Scientist: The starting design is a nanobody against a VapC9 PIN-like domain-containing protein from a Candidatus Bathyarchaeota archaeon.

Target: MMTYKNSSKVERSGKVVVFDTNILLFMVRKPSDIFAELEEIVKEPFVPVVLDVTLMEISKLTKSKSIKLKLNALTVYDFIIKKLQVVNFNKKNLSVDEAIYQFAIENNCIVVTGDKKLRQMLKHKGIKVICIKNRHLKEC

Nanobody: QVQLVESGGGLVRTGGSLRLSCAASGSGVSINIVKWYRQAPGLQREWIATILFGGDVHYASSVEGRFTGSRENEETVYLYLNNLEPEDTAVYYCEVLVLRGVRLYWGQGTQVTVSS

Backbone model:
Amino acid sequence: MMTYKNSSKVERSGKVVVFDTNILLFMVRKPSDIFAELEEIVKEPFVPVVLDVTLMEISKLTKSKSIKLKLNALTVYDFIIKKLQVVNFNKKNLSVDEAIYQFAIENNCIVVTGDKKLRQMLKHKGIKVICIKNRHLKEC
Amino acid sequence: QVQLVESGGGLVRTGGSLRLSCAASGSGVSINIVKWYRQAPGLQREWIATILFGGDVHYASSVEGRFTGSRENEETVYLYLNNLEPEDTAVYYCEVLVLRGVRLYWGQGTQVTVSS
Repeated sequence: MMTYKNSSKVERSGKVVVFDTNILLFMVRKPSDIFAELEEIVKEPFVPVVLDVTLMEISKLTKSKSIKLKLNALTVYDFIIKKLQVVNFNKKNLSVDEAIYQFAIENNCIVVTGDKKLRQMLKHKGIKVICIKNRHLKEC
Repeated sequence: QVQLVESGGGLVRTGGSLRLSCAASGSGVSINIVKWYRQAPGLQREWIATILFGGDVHYASSVEGRFTGSRENEETVYLYLNNLEPEDTAVYYCEVLVLRGVRLYWGQGTQVTVSS
């Protein structure tokens, strides 16, 4: 939690880091370690972000058929609501991956994803991508 | 430039109610997500509610059923505090995300004091 500052114009900013659904589901099984790993990779202040469409995907999974997936999704949903920022990026007719791609380009974000196609598209545009390798986050 | 102001705090008796507001001003401001926190003297800052852009609200278990959040418009959000107890005494803060540059803003806070 950032220290409260008594000012008429308080701004806190940093590099934007965007997560996809599958990364969040993986990371929820390792509470609190994810930010430590990100801090070592990013090496500057950052704002961890989830898009509204990604939150909606998680929300649907909380009603899933699978008990394990449902519980993991509930844990992720609670984590997002409490610890992450949710950005309303309501671009009509975009898939979740398209929304992440477009948002990252517009805001020059770092993207954390395991999706190979999305990674290739982002790297083509010079966007930094962080992936999971051997159960840890690594720049890829 | 964005300015964020919390207001609506005050002194109220146990069982009373207050309406807190979180208002942003500035050219082209559009509040995305709003999070409410509170901090009592000597305690850690506590998350109490998150108000999503669409108006859906999520609450901490400590306030669920007593507090109600709502979005008035793109610049203003309310938090209604009902059935207040002395344990609700704290400074209440809103944290706002603004999409222009993806910036977090944090207000000065508004004091809520609940007497027995």

How does it sit?

Colleague: All structures and binding outcomes here are computer predictions, not measurements. Numbering runs sequentially along each chain. CDR1 lies against target V86 to N88, while CDR2 and framework W47 cover the target helix bearing Y77 and I81. CDR3 spans target Q85, V87, V16 and the loop around E11.

Scientist: What does Y105K do in CDR3?

Colleague: It is predicted to be beneficial and becomes the running best. Tyrosine rests against target E11; lysine keeps that contact and adds a salt bridge, a plausible source of the gain. The pose also shifts, bringing binder W106 onto E11 and taking binder N32 off target N88.

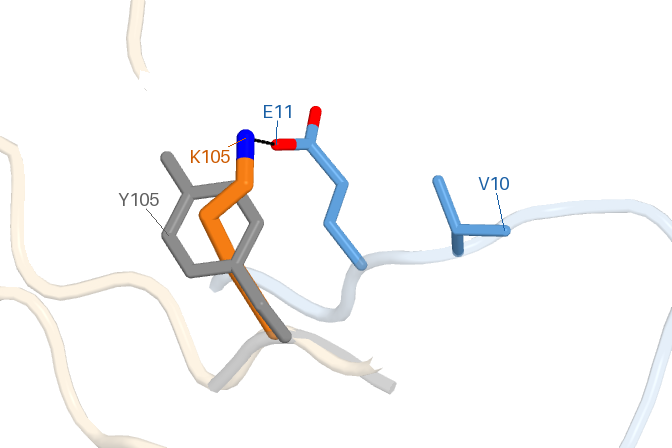
Y105K beside target V10 and E11, with the old side chain gray, the new one orange and target residues blue. Dashes in these pictures mark polar contacts in a single prediction; the text goes by what most predictions agree on, which may be fewer bonds.

Scientist: And L104P, next door?

Colleague: Predicted binding is greatly reduced. Leucine contacts target Q85 and makes a backbone hydrogen bond with target R12. Proline lacks an amide hydrogen and may disrupt that pairing, though no reliable pose emerges to show it.

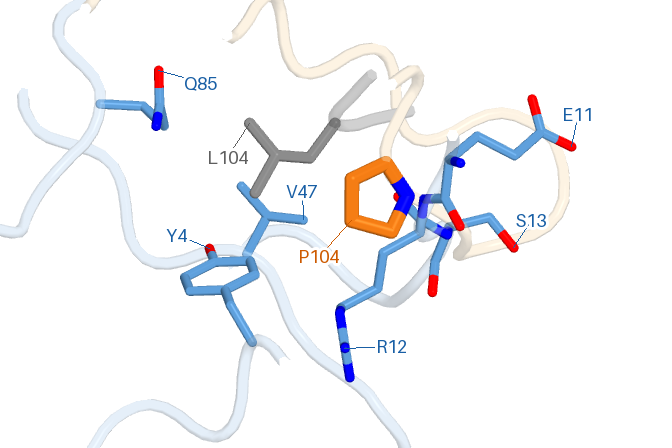
L104P laid onto the earlier pose, near target R12, V47 and Q85.

Scientist: What about H58Y in CDR2?

Colleague: It is predicted to be strongly deleterious. Both rings hydrogen-bond to target Y77 and lie against Y77 and I81, so the contacts don't explain the loss.

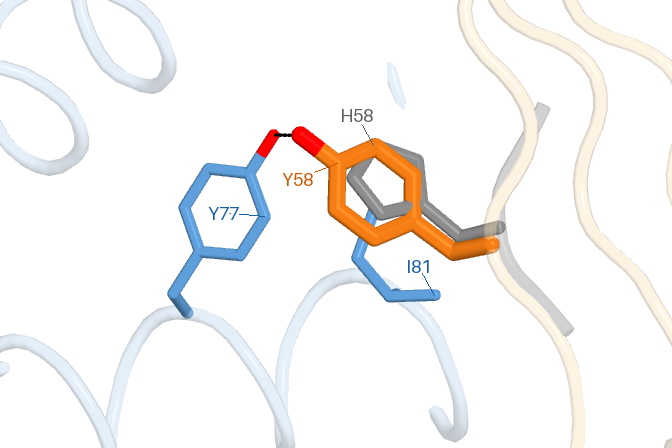
H58Y with target Y77 and I81.

Scientist: How does I33H/D56E/K105Y fare, across all three CDRs?

Colleague: Predicted binding is improved, and all three carry forward. Isoleucine 33 touched only target V86; histidine adds hydrogen bonds to its backbone and to target Q85. Position 56 goes from no steady contact to grazing target Y77, and restoring tyrosine 105 gives up the salt bridge. The pose shifts too, and no single substitution can take the credit.

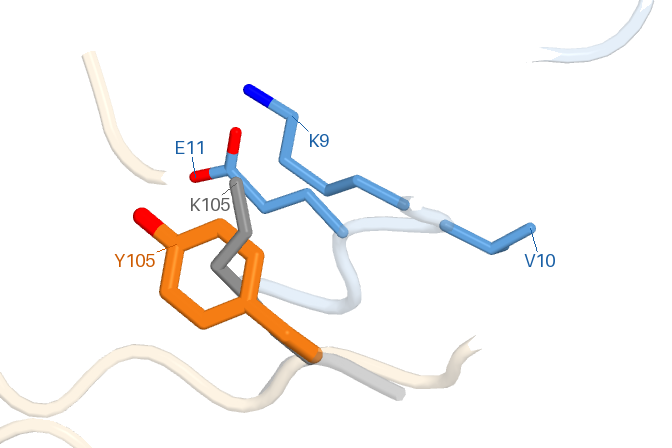
K105Y with target K9, V10 and E11.

Scientist: What comes of F53Y in CDR2?

Colleague: It is predicted to be neutral, so phenylalanine stays. Either ring leans on target N88, and the hydroxyl finds no evident partner.

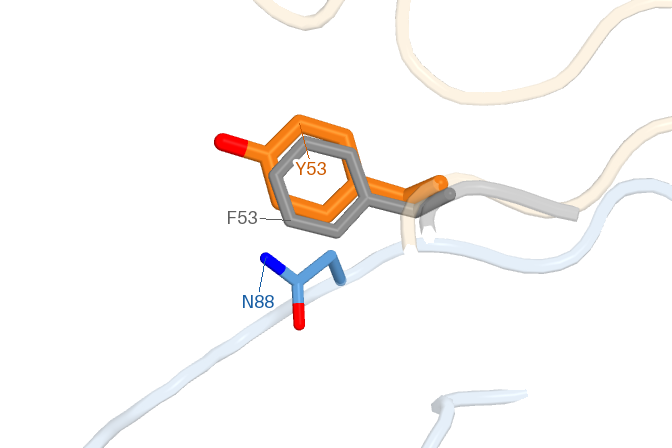
F53Y beside target N88.

Scientist: And H33A in CDR1?

Colleague: Predicted binding is improved, making this the running best. Histidine's hydrogen bonds to target Q85 and V86 disappear, and alanine only brushes V86. Perhaps fitting a bulky polar ring against this strand costs more than its bonds repay.

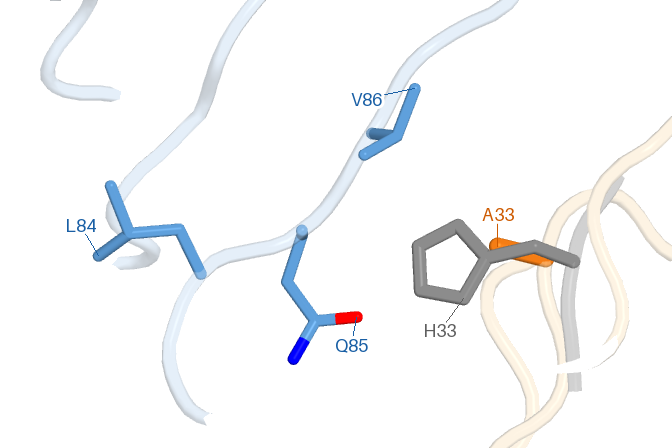
H33A with target L84, Q85 and V86.

Scientist: What does L52M do in CDR2?

Colleague: It is predicted to be deleterious. Both side chains contact target I81 and V86, but binder L97 loses target V87. Branched leucine may fit this hydrophobic spot better than flexible methionine.

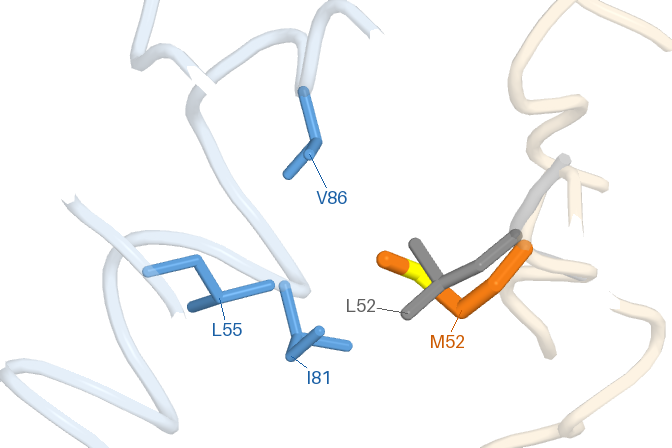
L52M among target L55, I81 and V86.

Scientist: What about N32L/T50I/R103K, one in each CDR?

Colleague: Predicted binding is sharply reduced, and the complex cannot be placed reliably. Beforehand, N32 and T50 hydrogen-bond to the target backbone at N88 and I81 respectively, and R103 forms a salt bridge with target E11. Leucine and isoleucine side chains cannot make those hydrogen bonds, which may matter, but the trial doesn't separate the three substitutions.

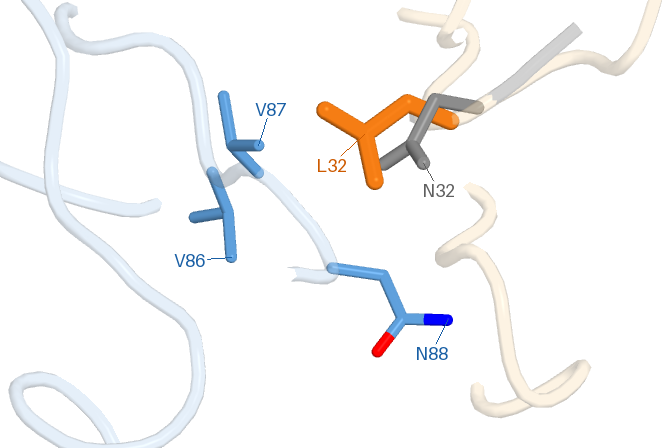
N32L laid onto the earlier pose, near target V86, V87 and N88.

Scientist: How does F53Y fare with alanine now at 33?

Colleague: Predicted binding is essentially unchanged. Tyrosine again just takes over the contact with target N88, and it isn't kept.

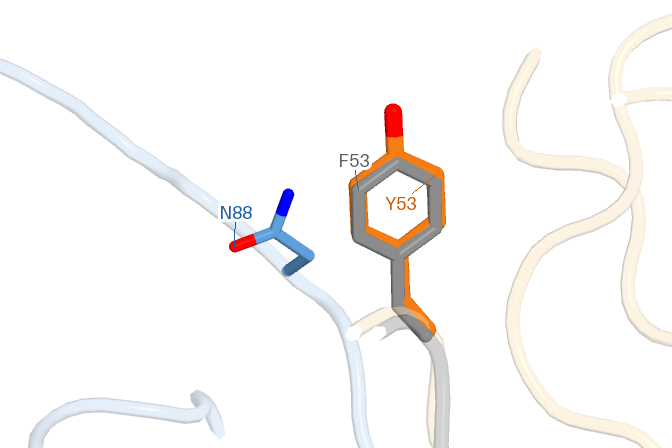
F53Y next to target N88.

Scientist: And L97H in CDR3?

Colleague: It is predicted to be strongly deleterious. Histidine still meets target V87, as leucine does, but binder L99 loses that valine while binder N32 gains it. A polar ring probably suits this nonpolar surface poorly.

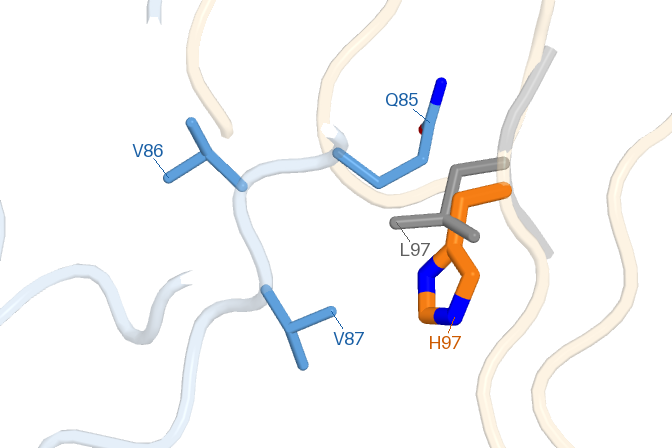
L97H with target Q85, V86 and V87.

Scientist: What happens with F53L/E95A/L99I, in CDR2 and CDR3?

Colleague: Predicted binding is greatly reduced. Leucine 53 retains target N88, and isoleucine 99 extends its position's reach from target V87 to F103 and N107. However, alanine 95 forfeits the hydrogen bond to target Q85, binder L104 leaves Q85, and binder W106 loses a backbone bond with target V10. The lost polar contacts may outweigh the added packing, though no substitution is isolated.

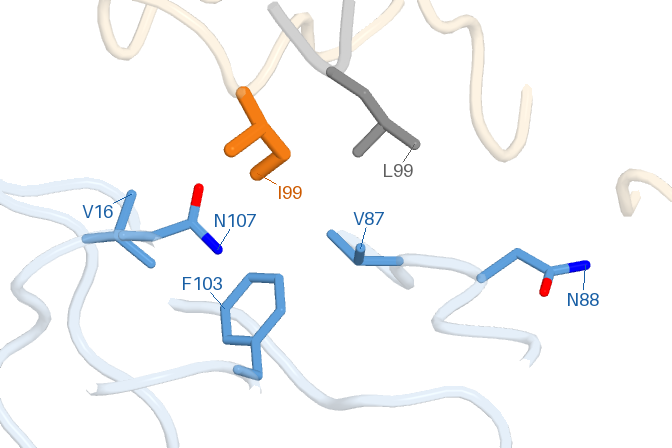
L99I near target V87, F103 and N107.

Scientist: What about V98I in CDR3?

Colleague: It is predicted to be neutral and isn't carried forward. Neither residue has a lasting contact with the target, which may be why an extra carbon matters little.

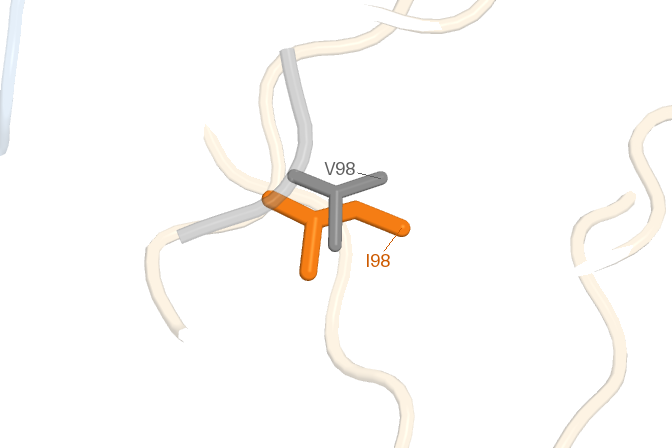
V98I, with no target residue close enough to draw.

Scientist: And L97W, beside it?

Colleague: Predicted binding is much reduced. Where leucine contacts target V87, tryptophan also reaches V47, V49 and Q85. Yet binder L99 loses V87, just as with histidine at 97. Both rings may disturb how the neighbouring leucine fits against the strand.

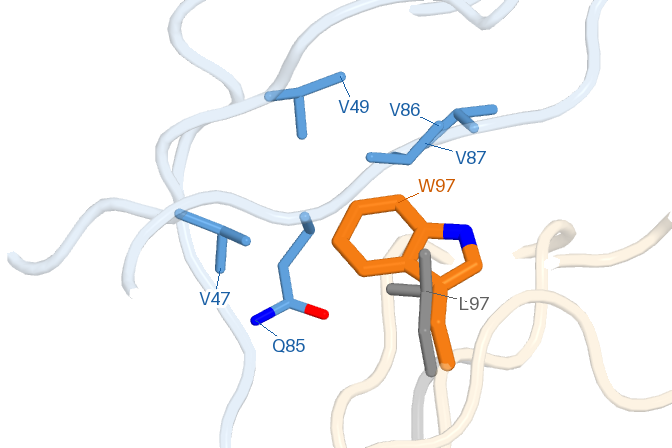
L97W among target V47, V49, Q85 and V87.

Scientist: What does L104P do in the present running best?

Colleague: It is again predicted to be strongly deleterious. Proline keeps leucine's contact with target V47 but loses those with R12 and Q85, including the backbone hydrogen bond to R12. That suggests proline compromises both backbone pairing and side-chain packing.

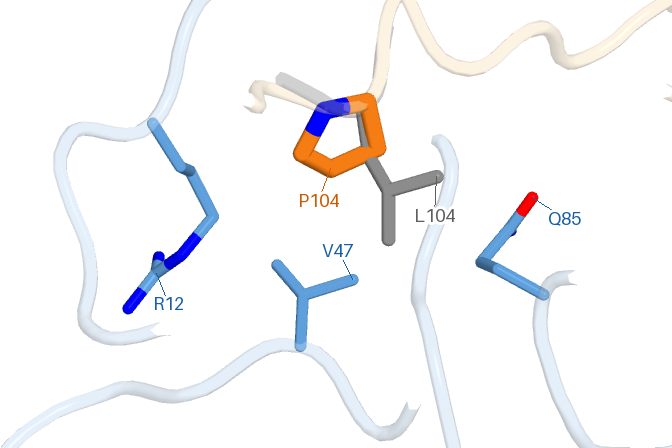
L104P with target R12, V47 and Q85.

Scientist: How about F53Y/G101P/V102I, in CDR2 and CDR3?

Colleague: The combination is predicted to be beneficial and becomes the running best. Valine 102 was touching only target V16; the longer isoleucine also reaches F103 and N107 on a target helix. Proline 101, like glycine, makes no steady contact but could stiffen the loop, and tyrosine 53 stays on target N88. Elsewhere, binder N32 gains a hydrogen bond to the backbone of target V86, while binder L97 loses target V87. Since F53Y alone is neutral, the CDR3 pair is the likelier cause.

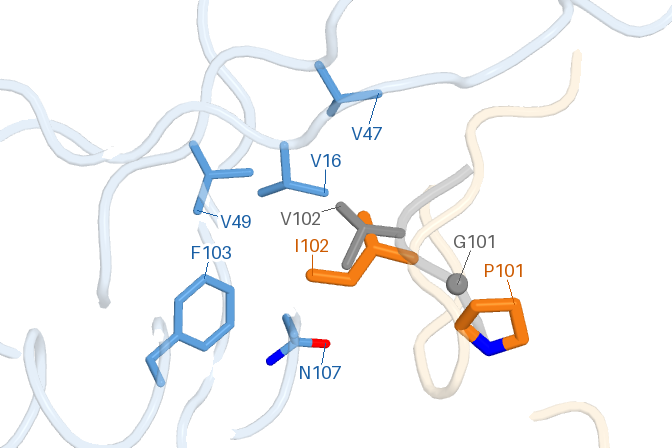
V102I and G101P, with target V16, F103 and N107.

Scientist: And I102Q?

Colleague: Predicted binding is about unchanged, so isoleucine stays. In a shifted pose, glutamine keeps target V16 and trades the helix packing for hydrogen bonds to the target backbone at G14, V16 and N107. The polar gains may offset the hydrophobic losses.

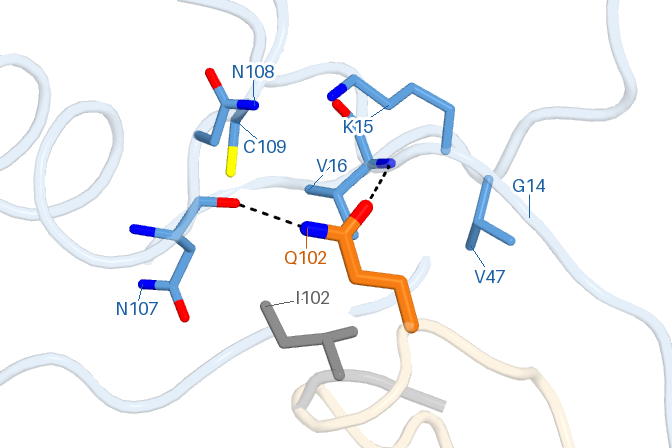
I102Q near target G14, V16 and N107.

Scientist: Which design is best overall?

Colleague: The one carrying I33A/F53Y/D56E/G101P/V102I. Its predicted binding is greatly improved over the start, and its interface is modelled with confidence.

Final sequence: QVQLVESGGGLVRTGGSLRLSCAASGSGVSINAVKWYRQAPGLQREWIATILYGGEVHYASSVEGRFTGSRENEETVYLYLNNLEPEDTAVYYCEVLVLRPIRLYWGQGTQVTVSS

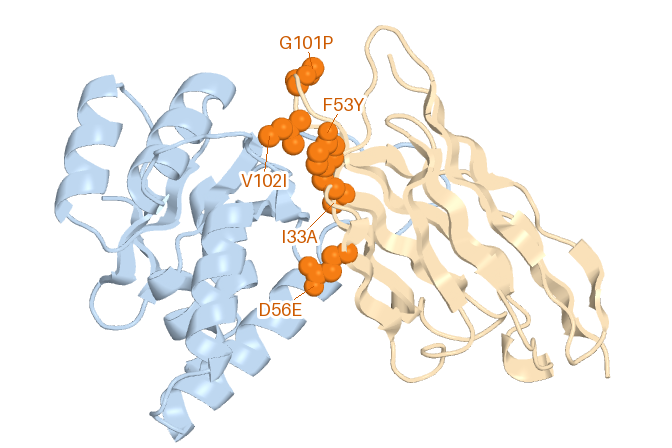
The whole final complex, with the target pale blue, the binder pale orange and side chains that differ from the start as orange spheres.

Scientist: So what does this target want from a binder?

Colleague: The predictions favor hydrophobic packing around target I81 and the Q85 to V87 strand, supplied by binder W47, L52, L99 and L104, together with well-placed polar groups. Binder N32, K35, Y37 and T50 hydrogen-bond to the target backbone, and E95 to target Q85, although none of these five is varied alone.

On the binder, they favor small alanine over histidine at 33, histidine over tyrosine at 58, and leucine at 52, 97 and 104. Position 53 accepts phenylalanine or tyrosine, and 102 accepts isoleucine or glutamine beside proline 101. They argue against proline at 104, rings at 97 and methionine at 52, and against assuming that more contacts mean a better fit.